# Supplementary Note: Mutations in an Antibody Fv Against a Bacterial Ferredoxin

The binder, an antibody Fv with chains VH and VL, covers a mixed surface of its target, a ferredoxin from an unclassified Bacteroidota. A cysteine-bearing loop with greasy neighbors lies at the center, an acidic helix to one side, and a strand carrying a lysine to the other. Ferredoxins are small iron-sulfur proteins that carry electrons. The structures and the binding outcomes described here are all computed, not measured, and may be mistaken.

Target sequence: MVRIIFQRAKCIGCGSCVEVAPDRWKMNNLDGKSILIDAKGKKGFFTIELTDDEYQENKEAESICPMHIIRVEKY

Starting Fv: VH: EVQLVESGGGLVRPGRSLRLSCTVSGFTATYAGISWVRQAPGKGLEWISFITNKRRGGTKEYAASVKGRFTISRDDSKNIAYLQMNSLKTEDTAVYYCTRGGGFYGSGGSRHFMYVWGQGTTVTVSS VL: DIQMTQSPSSLSASVGDRVTITCRTSQDVSNYVAWYQQKPGKAPKLLIFDAEVLFTGVPSRFSGSGSGTVFTLTISSLQPEDFAAYYCQQYYSDTGTFGQGTRLEIK

In silico complex, binder last:
Amino acid sequence: MVRIIFQRAKCIGCGSCVEVAPDRWKMNNLDGKSILIDAKGKKGFFTIELTDDEYQENKEAESICPMHIIRVEKY
Amino acid sequence: EVQLVESGGGLVRPGRSLRLSCTVSGFTATYAGISWVRQAPGKGLEWISFITNKRRGGTKEYAASVKGRFTISRDDSKNIAYLQMNSLKTEDTAVYYCTRGGGFYGSGGSRHFMYVWGQGTTVTVSS
Amino acid sequence: DIQMTQSPSSLSASVGDRVTITCRTSQDVSNYVAWYQQKPGKAPKLLIFDAEVLFTGVPSRFSGSGSGTVFTLTISSLQPEDFAAYYCQQYYSDTGTFGQGTRLEIK
């Protein structure tokens, strides 16, 4: 199982996560920040739990994020 | 880590051409939107052009001061962006920085700011 | 184009001082303002984006505020390494314009 945690309030809007993991990330054209697709949000943090098949793409998104606001954990 | 390195600056006479290169490392250049910003000696910063990545359409924009004379382009297979500068004027004398932008597309155009900067390359246009 | 006017153009301050630099825009730019620091002979560095969001690695003594047409950059306790030029930039429009800069000198 994989958990992704995204602090959207600090997103710089570079779009790198969308480029490396387009099945899980998209850009919101209203505020220019990324959306973690299907995540549940509270107070600017967004979380989703997934099967392991999305781990590698989202780990790449974690590493490429210039603000270091994406965390991808196995549990 | 992302790094940008400019090259191709030098001394040229007015009316000549010069091509600047921006080499991108530390990530796949295909994901980067690239801007050029220049700074004349003793002066402030001036944005001059940007090019978006392929997924965002590869859209190009230019400042009025260079439109029609400068062309931005990219070669994603080489991780390089270019600034072709034609019909150079003495007013084009500056340090030229390539930059990676943050921000987004919205209705009415692209919005971006620069969160990674190269060290710059100097272009001097004089007789 | 959207004009960006910074004030002051230059200032001198001592280590430990609180410094405020103001940027005024000719039209409403929402919160689409960034602040940059540039040391002599070096490339600019991003400090703040979206008016108040601190870029990664920037010391917490830097803060930004404002929306619409008036924006401020504040250094709460000036350090010797803060001697630099500071620029605001709007990115509400495609042509993203910079302020003329503020030179901060250490007394």
């Amino acid at each position: 199982m994989v958990r992704i945690i995204f602090q959207r309030a600090k997103c710089i809007g570079c779009g790198s996560c969308v480029e490396v993991a387009p099945d899980r990330w998209k850009m919101n054209n209203l505020d220019g920040k990324s959306i973690l697709i299907d995540a549940k949000g509270k107070k600017g943090f967004f979380t989703i739990e997934l099967t392991d098949d999305e781990y590698q793409e989202n780990k790449e998104a974690e590493s490429i994020c210039p603000m270091h606001i994406i965390r991808v954990e196995k549990y | 880590e992302v790094q940008l390195v400019e090259s191709g600056g030098g001394l040229v006479r007015p009316g000549r051409s010069l091509r600047l290169s921006c080499t991108v490392s530390g990530f796949t250049a295909t994901y980067a939107g690239i801007s050029w910003v220049r700074q004349a000696p003793g002066k402030g910063l001036e944005w001059i052009s940007f090019i978006t990545n392929k997924r965002r359409g590869g859209t190009k924009e230019y400042a009025a001061s260079v439109k029609g004379r400068f062309t931005i382009s990219r070669d994603d297979s080489k991780n390089i962006a270019y600034l072709q500068m034609n019909s150079l004027k003495t007013e084009d004398t500056a340090v030229y920085y390539c930059t990676r932008g943050g921000g987004f597309y919205g209705s009415g155009g692209s919005r971006h700011f620069m969160y990674v900067w190269g060290q710059g390359t100097t272009v001097t246009v004089s007789s | 184009d959207i004009q960006m006017t910074q004030s002051p153009s230059s200032l001198s301050a001592s280590v430990g001082d609180r410094v405020t630099i103001t940027c005024r825009t000719s039209q409403d730019v929402s919160n689409y303002v960034a602040w940059y620091q540039q040391k002599p002979g070096k490339a600019p560095k991003l400090l703040i984006f979206d008016a108040e969001v601190l870029f990664t690695g920037v010391p917490s003594r830097f803060s930004g505020s404002g929306s619409g047409t008036v924006f401020t950059l504040t250094i709460s306790s000036l350090q010797p390494e803060d001697f630099a030029a500071y620029y605001c930039q709007q990115y509400y429009s495609d042509t993203g314009t910079f302020g003329q800069g503020t030179r901060l000198e250490i007394k």

Numbering runs sequentially along each chain. At the start, VL F49 and F55 and VH F113 and Y115 all meet the target's I12, and the two VL phenylalanines also reach M67. VH Y31, N53 and R55 gather at the target's E19, while VL D50 forms a salt bridge with the target's K33. In each round, mutations are made in the best design so far, called the parent.

## Round 1: VL F55L

VL F55, in CDR-L2, packs against the target's I12 and M67. The mutation replaces its aromatic ring with a smaller aliphatic side chain.

Swap in VL F55L and the result is a weaker binder, by prediction. The parent stays. The modelled pose is too uncertain to read new contacts from, but leucine probably covers less of this greasy surface than phenylalanine does.

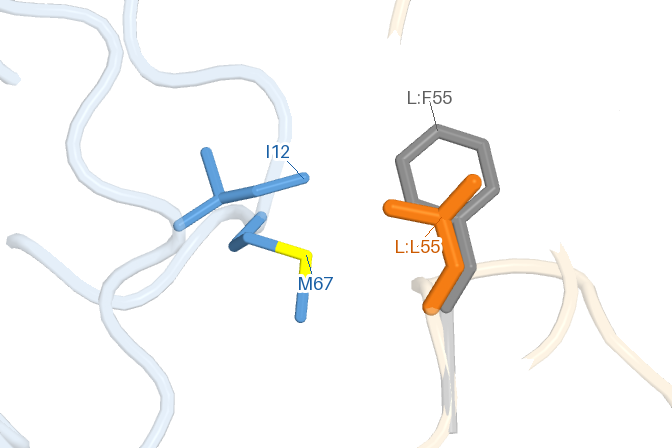
Close-up of VL F55L, with the old side chain in gray, the new one in orange, and the target's I12 and M67 in blue. Throughout, dashed lines are the polar contacts of just the one model drawn; only those that persist from model to model count as bonds in the text.

## Round 2: VH F104L, VL F49M and VL T56M

VH F104, in CDR-H3, packs on the target's N29, D31 and G32. VL F49, a framework residue, touches C11, I12 and M67, and VL T56 in CDR-L2 rests on M67. All three become flexible or branched aliphatic-like side chains.

Versus the parent, the triple variant is probably a much weaker binder, so the parent is kept. No reliable pose comes with this prediction. Two aromatic rings are lost at once, which may matter, but the round cannot say which mutation does the harm.

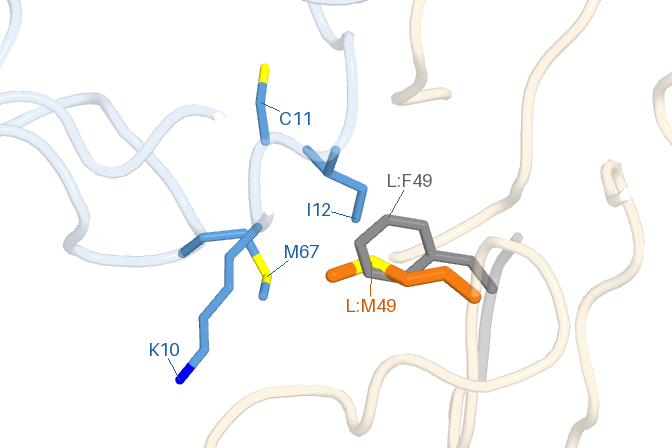
Close-up of VL F49M, laid onto the earlier design's pose, with the target's K10, C11, I12 and M67.

## Round 3: VH F104S, VL V53I and VL T56F

VH F104 again starts on the target's N29, D31 and G32, and now becomes a small polar serine. VL V53, in CDR-L2, makes only slight contact with A9 and K10. VL T56 sits on M67 and gains an aromatic ring.

Per the model, binding after these three mutations moves upward relative to the parent, and the variant becomes the new parent. VH S104 keeps only a faint contact with D31, and VH G103 loses a backbone hydrogen bond with G13. On the VL side, I53 packs on K10, and F56 covers both M67 and H68. The larger VL side chains may offset the VH losses, though the three effects are not separated.

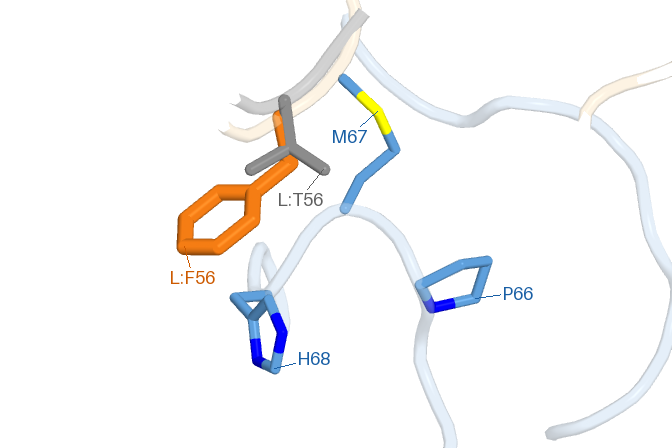
Close-up of VL T56F beside the target's P66, M67 and H68.

## Round 4: VH F27Y, VL F49W and VL F56W

VH F27, in CDR-H1, packs on the target's S16 and I64. VL F49 lies against C11, I12 and M67, and VL F56 against M67 and H68. Each aromatic residue is exchanged for another.

Seemingly, the variant's predicted affinity for the target is lower than the parent's, and the parent remains. VH Y27 adds contacts with E19 and V20, and VH Y105 gains one with D31. VL W56 holds its old partners, but VL W49 trades M67 for K10, and VL D50 loses its salt bridge with K33. That lost charge pairing is a plausible cost, perhaps brought on by the bulkier tryptophans.

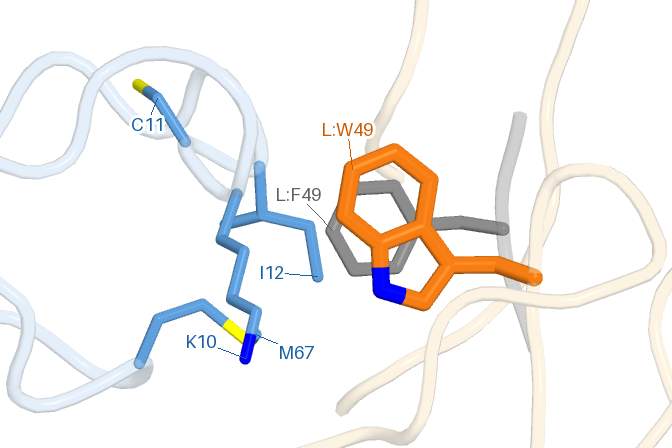
Close-up of VL F49W with the target's K10, C11, I12 and M67.

## Round 5: VH F113I

VH F113, in CDR-H3, packs on the target's I12. Isoleucine is smaller and not aromatic, but still hydrophobic.

The VH F113I variant shows better predicted binding and becomes the new parent. I113 still packs on I12. Nearby, the VH R111 side chain gains a hydrogen bond to the backbone of I12, while VH G103 gives up its backbone hydrogen bond with the same residue. The likely reading is that a compact greasy side chain suits I12 and leaves room for R111 to bond.

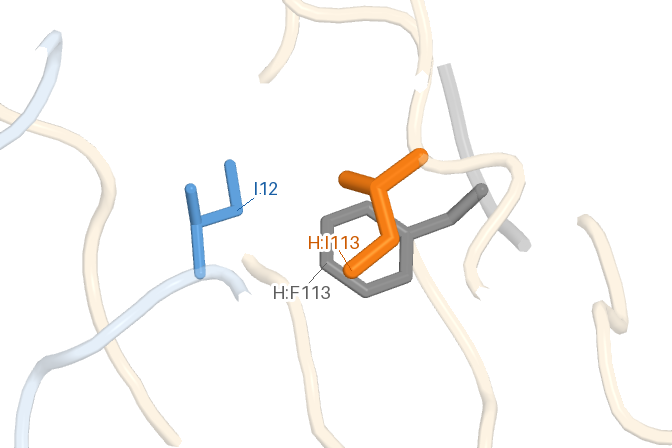
Close-up of VH F113I against the target's I12.

## Round 6: VH G33V, VH Y105M and VH S107P

VH G33, in CDR-H1, and VH S107, in CDR-H3, have no steady contact with the target. VH Y105, also in CDR-H3, bonds through its side chain to the backbone of G13 and packs on M27.

The effect of the three mutations on predicted binding, judged against the parent, is an improvement, and they are carried forward together. M105 now packs on G32, while V33 and P107 still lack steady contacts. The listed contacts do not explain the gain. Proline may stiffen the loop, but that remains a guess.

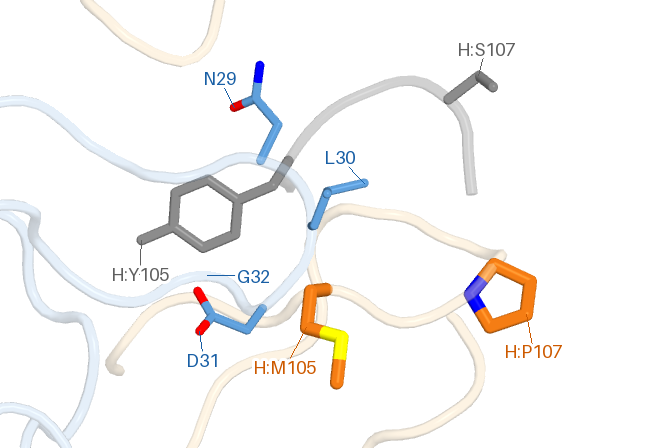
Close-up of VH Y105M and VH S107P, with the old binder laid onto the new pose, near the target's N29, L30, D31 and G32.

## Round 7: VH F27G and VL F56N

In this parent, VH F27 packs on the target's V20, E60 and I64, and VL F56 on M67 and H68. Glycine removes the first side chain entirely, and asparagine makes the second small and polar.

Swap in both and the binder is predicted to end up weaker, leaving the parent in place. VH G27 has no steady contact left, whereas VL N56 still touches M67 and H68. The simplest inference is lost hydrophobic cover, but the round does not divide the blame.

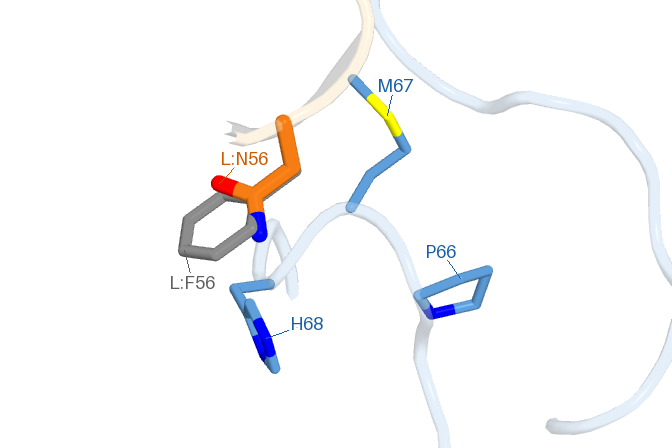
Close-up of VL F56N beside the target's P66, M67 and H68.

## Round 8: VH Y31K and VL F56Q

VH Y31, in CDR-H1, packs on the target's E19, and VL F56 covers M67 and H68. Lysine brings a positive charge toward the glutamate, and glutamine replaces an aromatic ring with a polar chain.

Versus the parent, the double variant is probably the weaker binder, so it is set aside. VH K31 does form a modelled salt bridge with E19, and VL Q56 keeps both its partners. The contacts therefore do not account for the drop. Polar glutamine may simply suit M67 less well than phenylalanine.

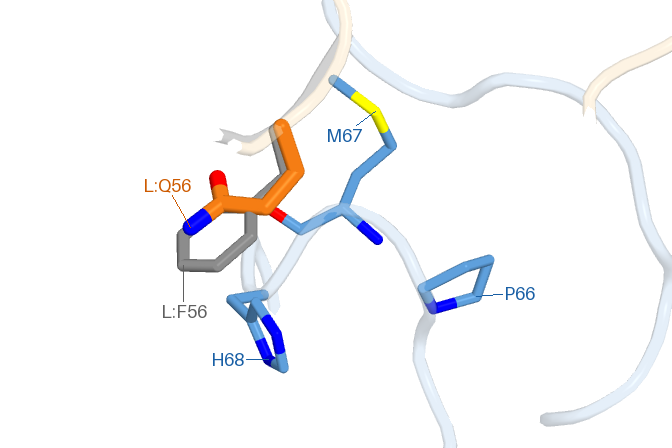
Close-up of VL F56Q beside the target's P66, M67 and H68.

## Round 9: VH R56K, VH S104R and VL F55W

VH R56, in CDR-H2, lies loosely near the target's G13, C14, G15 and M27, and VH S104 only grazes G32. VL F55 packs on I12 and M67. The mutations keep one positive charge, add another, and enlarge an aromatic ring.

Per the model, binding relative to the parent moves sharply downward, and the parent stands. VH K56 barely reaches C14, VH R104 packs on G32, and VL W55 adds P66 to its former partners. More contact does not bring better predicted binding here. The added positive charge of R104, in a region that includes K33, is one possible cause among three mutations.

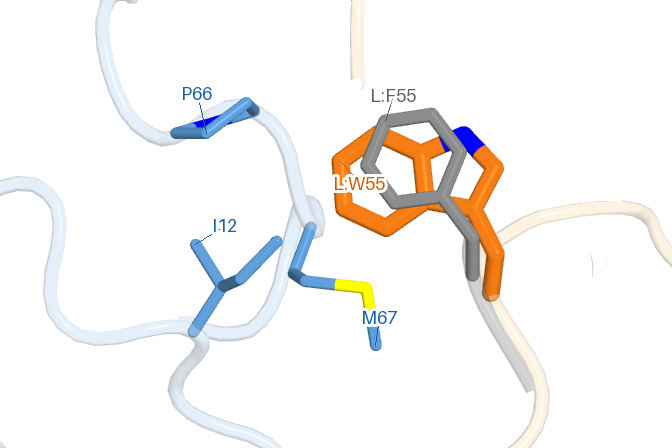
Close-up of VL F55W with the target's I12, P66 and M67.

## Round 10: VH R100K, VH Y115N and VL F49L

VH R100, in CDR-H3, hydrogen-bonds to the target's S16. VH Y115, in the same loop, packs on I12, C14 and P66, and VL F49 on C11, I12 and M67.

Seemingly, the triple variant's affinity for the target is far lower than the parent's, as predicted, and the parent is retained. The pose is not dependable enough to describe new contacts. Losing two aromatic side chains near I12 probably hurts, though no single mutation can be held responsible.

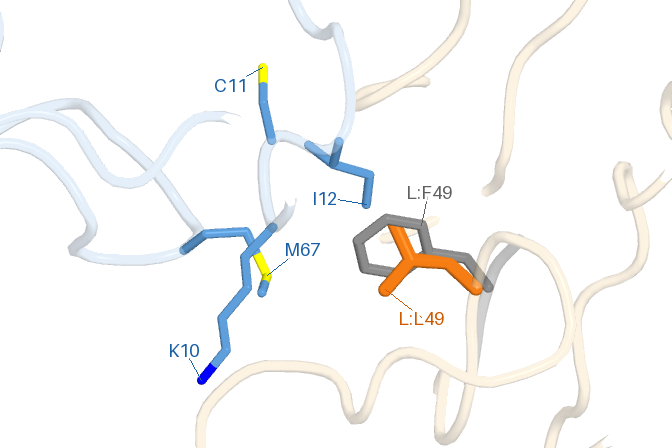
Close-up of VL F49L, laid onto the earlier design's pose, with the target's K10, C11, I12 and M67.

## Round 11: VH R55I and VL F56L

VH R55, in CDR-H2, packs on the target's V18 and E19 and forms a salt bridge with E19. VL F56 again covers M67 and H68. Both replacements are aliphatic.

The double variant shows far poorer predicted binding, and the parent is unchanged. VH I55 has no steady contact, and VL L56 keeps H68 but drops M67. An uncharged isoleucine cannot pair with E19, a likely part of the loss, with the leucine's share unknown.

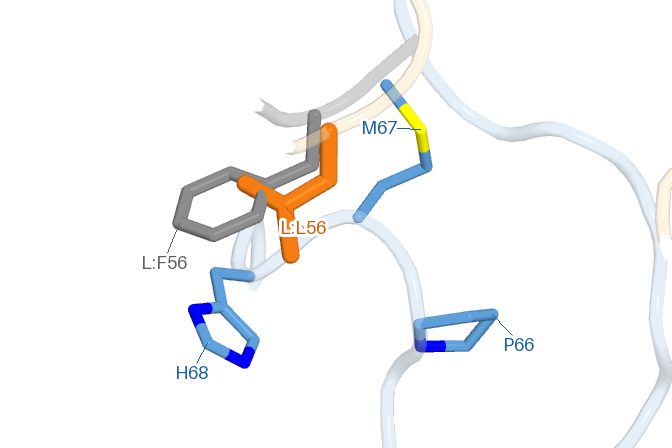
Close-up of VL F56L beside the target's P66, M67 and H68.

## Round 12: VH T30S and VH G102S

VH T30, in CDR-H1, has no steady contact with the target. VH G102, in CDR-H3, only brushes G13 and C14.

The effect on binding, judged against the parent, is a predicted improvement, and the pair joins the parent. VH S102 packs on I12 and G13, and the side chain of VH R56 gains a hydrogen bond to the backbone of C14. S30 remains without steady contact. The small side chain added at position 102 may fill space beside the loop, though T30S is not tested separately.

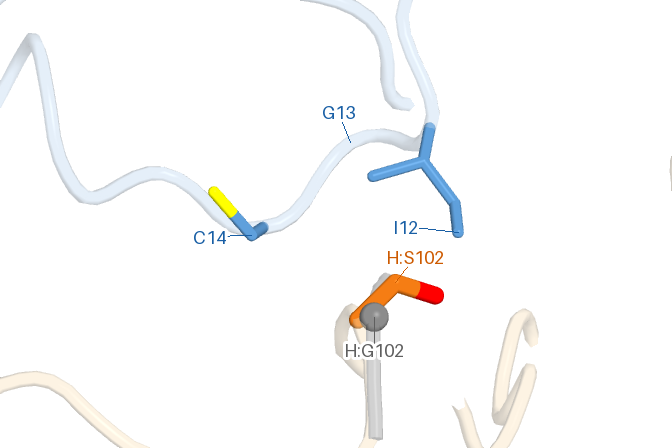
Close-up of VH G102S with the target's I12, G13 and C14.

## Round 13: VH R55K and VH I113R

VH R55 packs on the target's V18 and E19 and holds its salt bridge with E19. VH I113 packs on I12. Lysine keeps the positive charge at position 55, while arginine puts a new one at 113.

Swap in both and the prediction is a far weaker binder, so the parent holds. No trustworthy pose shows where the new side chains go. A charged arginine is a poor match for greasy I12, which may explain much of the loss, but R55K could contribute.

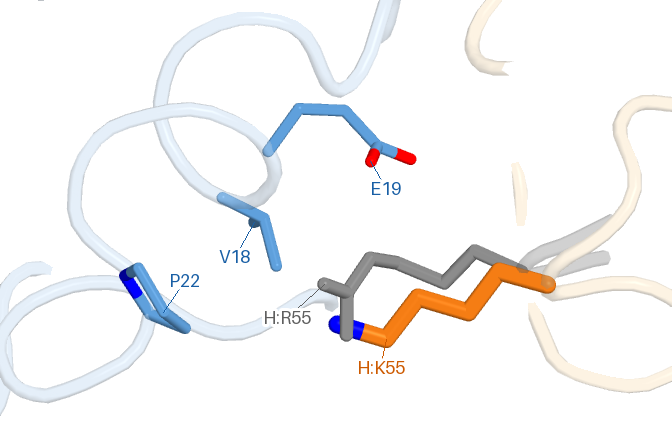
Close-up of VH R55K, laid onto the earlier design's pose, with the target's V18, E19 and P22.

## Round 14: VH R56L

VH R56 now hydrogen-bonds through its side chain to the backbone of the target's G13 and C14. Leucine can make no such bond.

Versus the parent, the VH R56L variant is probably an equally good binder, and the parent is kept. L56 has no steady contact with the target. The arginine's hydrogen bonds therefore seem to add little overall, perhaps because its cost of leaving water offsets them.

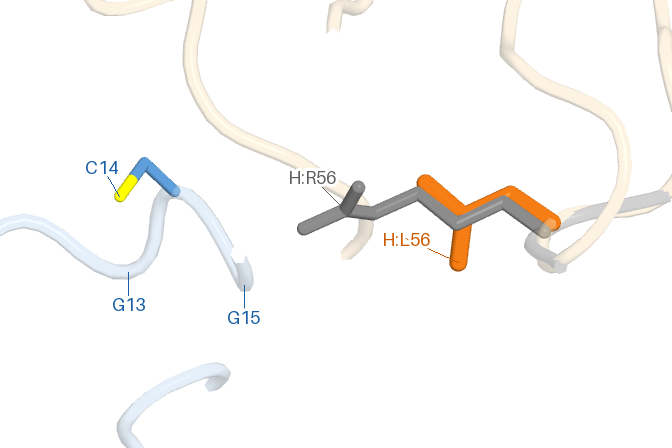
Close-up of VH R56L near the target's G13, C14 and G15.

## Round 15: VL D50S

VL D50, in CDR-L2, forms a salt bridge with the target's K33. Serine is smaller and carries no charge.

Per the model, binding after VL D50S moves downward relative to the parent, which stays as it is. S50 has no steady contact, and VH R111 loses its hydrogen bond to the backbone of I12. Since this mutation stands alone, the loss of negative charge opposite K33 is the likely cause.

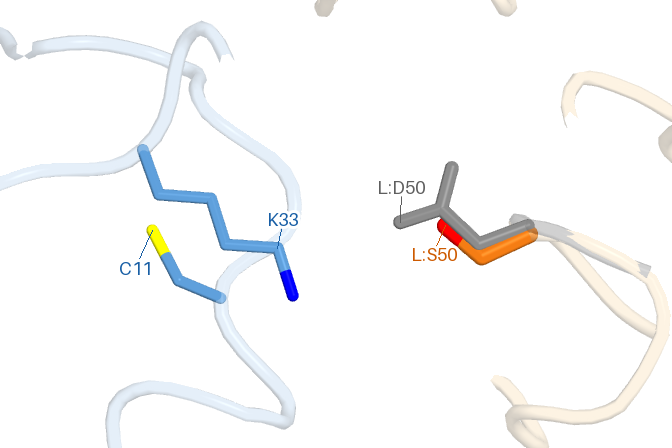
Close-up of VL D50S with the target's C11 and K33.

## The Final Design

The best design is the parent that emerges from round 12, and it is predicted to bind far better than the starting Fv. It carries VH T30S, G33V, G102S, F104S, Y105M, S107P and F113I, with VL V53I and T56F.

Final Fv: VH: EVQLVESGGGLVRPGRSLRLSCTVSGFTASYAVISWVRQAPGKGLEWISFITNKRRGGTKEYAASVKGRFTISRDDSKNIAYLQMNSLKTEDTAVYYCTRGSGSMGPGGSRHIMYVWGQGTTVTVSS VL: DIQMTQSPSSLSASVGDRVTITCRTSQDVSNYVAWYQQKPGKAPKLLIFDAEILFFGVPSRFSGSGSGTVFTLTISSLQPEDFAAYYCQQYYSDTGTFGQGTRLEIK

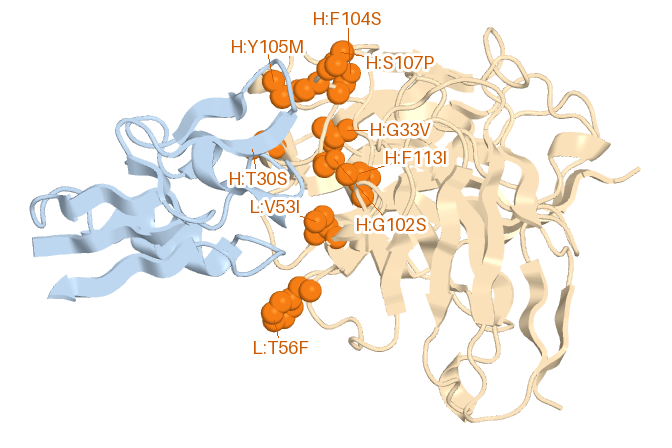
The whole final complex, with the target in pale blue, the binder in pale orange, and side chains that differ from the start as orange spheres.

## What This Target Wants From a Binder

The predictions favor a hydrophobic center around the target's I12 and M67. VL F55 is best left as phenylalanine: leucine alone weakens predicted binding, and tryptophan appears in a losing group. VL F49 also looks worth keeping, since methionine, tryptophan and leucine all arrive in losing groups, though none is tested alone. At VL 56, phenylalanine belongs to a winning group, while the other replacements tried all sit in losing ones. At VH 113, compact isoleucine is favored over phenylalanine, and arginine is best avoided.

Charge matters at the edges. VL 50 needs a negative side chain facing K33, the clearest polar lesson because D50S is tested alone. VH R55 appears to suit E19, with isoleucine and lysine both in sharply losing groups. VH R100 and Y115 are sensible to preserve, but their evidence comes from one shared round.

Elsewhere there is more freedom. VH 56 accepts leucine without predicted loss, and VH 104 accepts serine within a winning group, whereas leucine and arginine there accompany large losses. A final caution is that extra contacts, or even a new salt bridge, do not guarantee better predicted binding.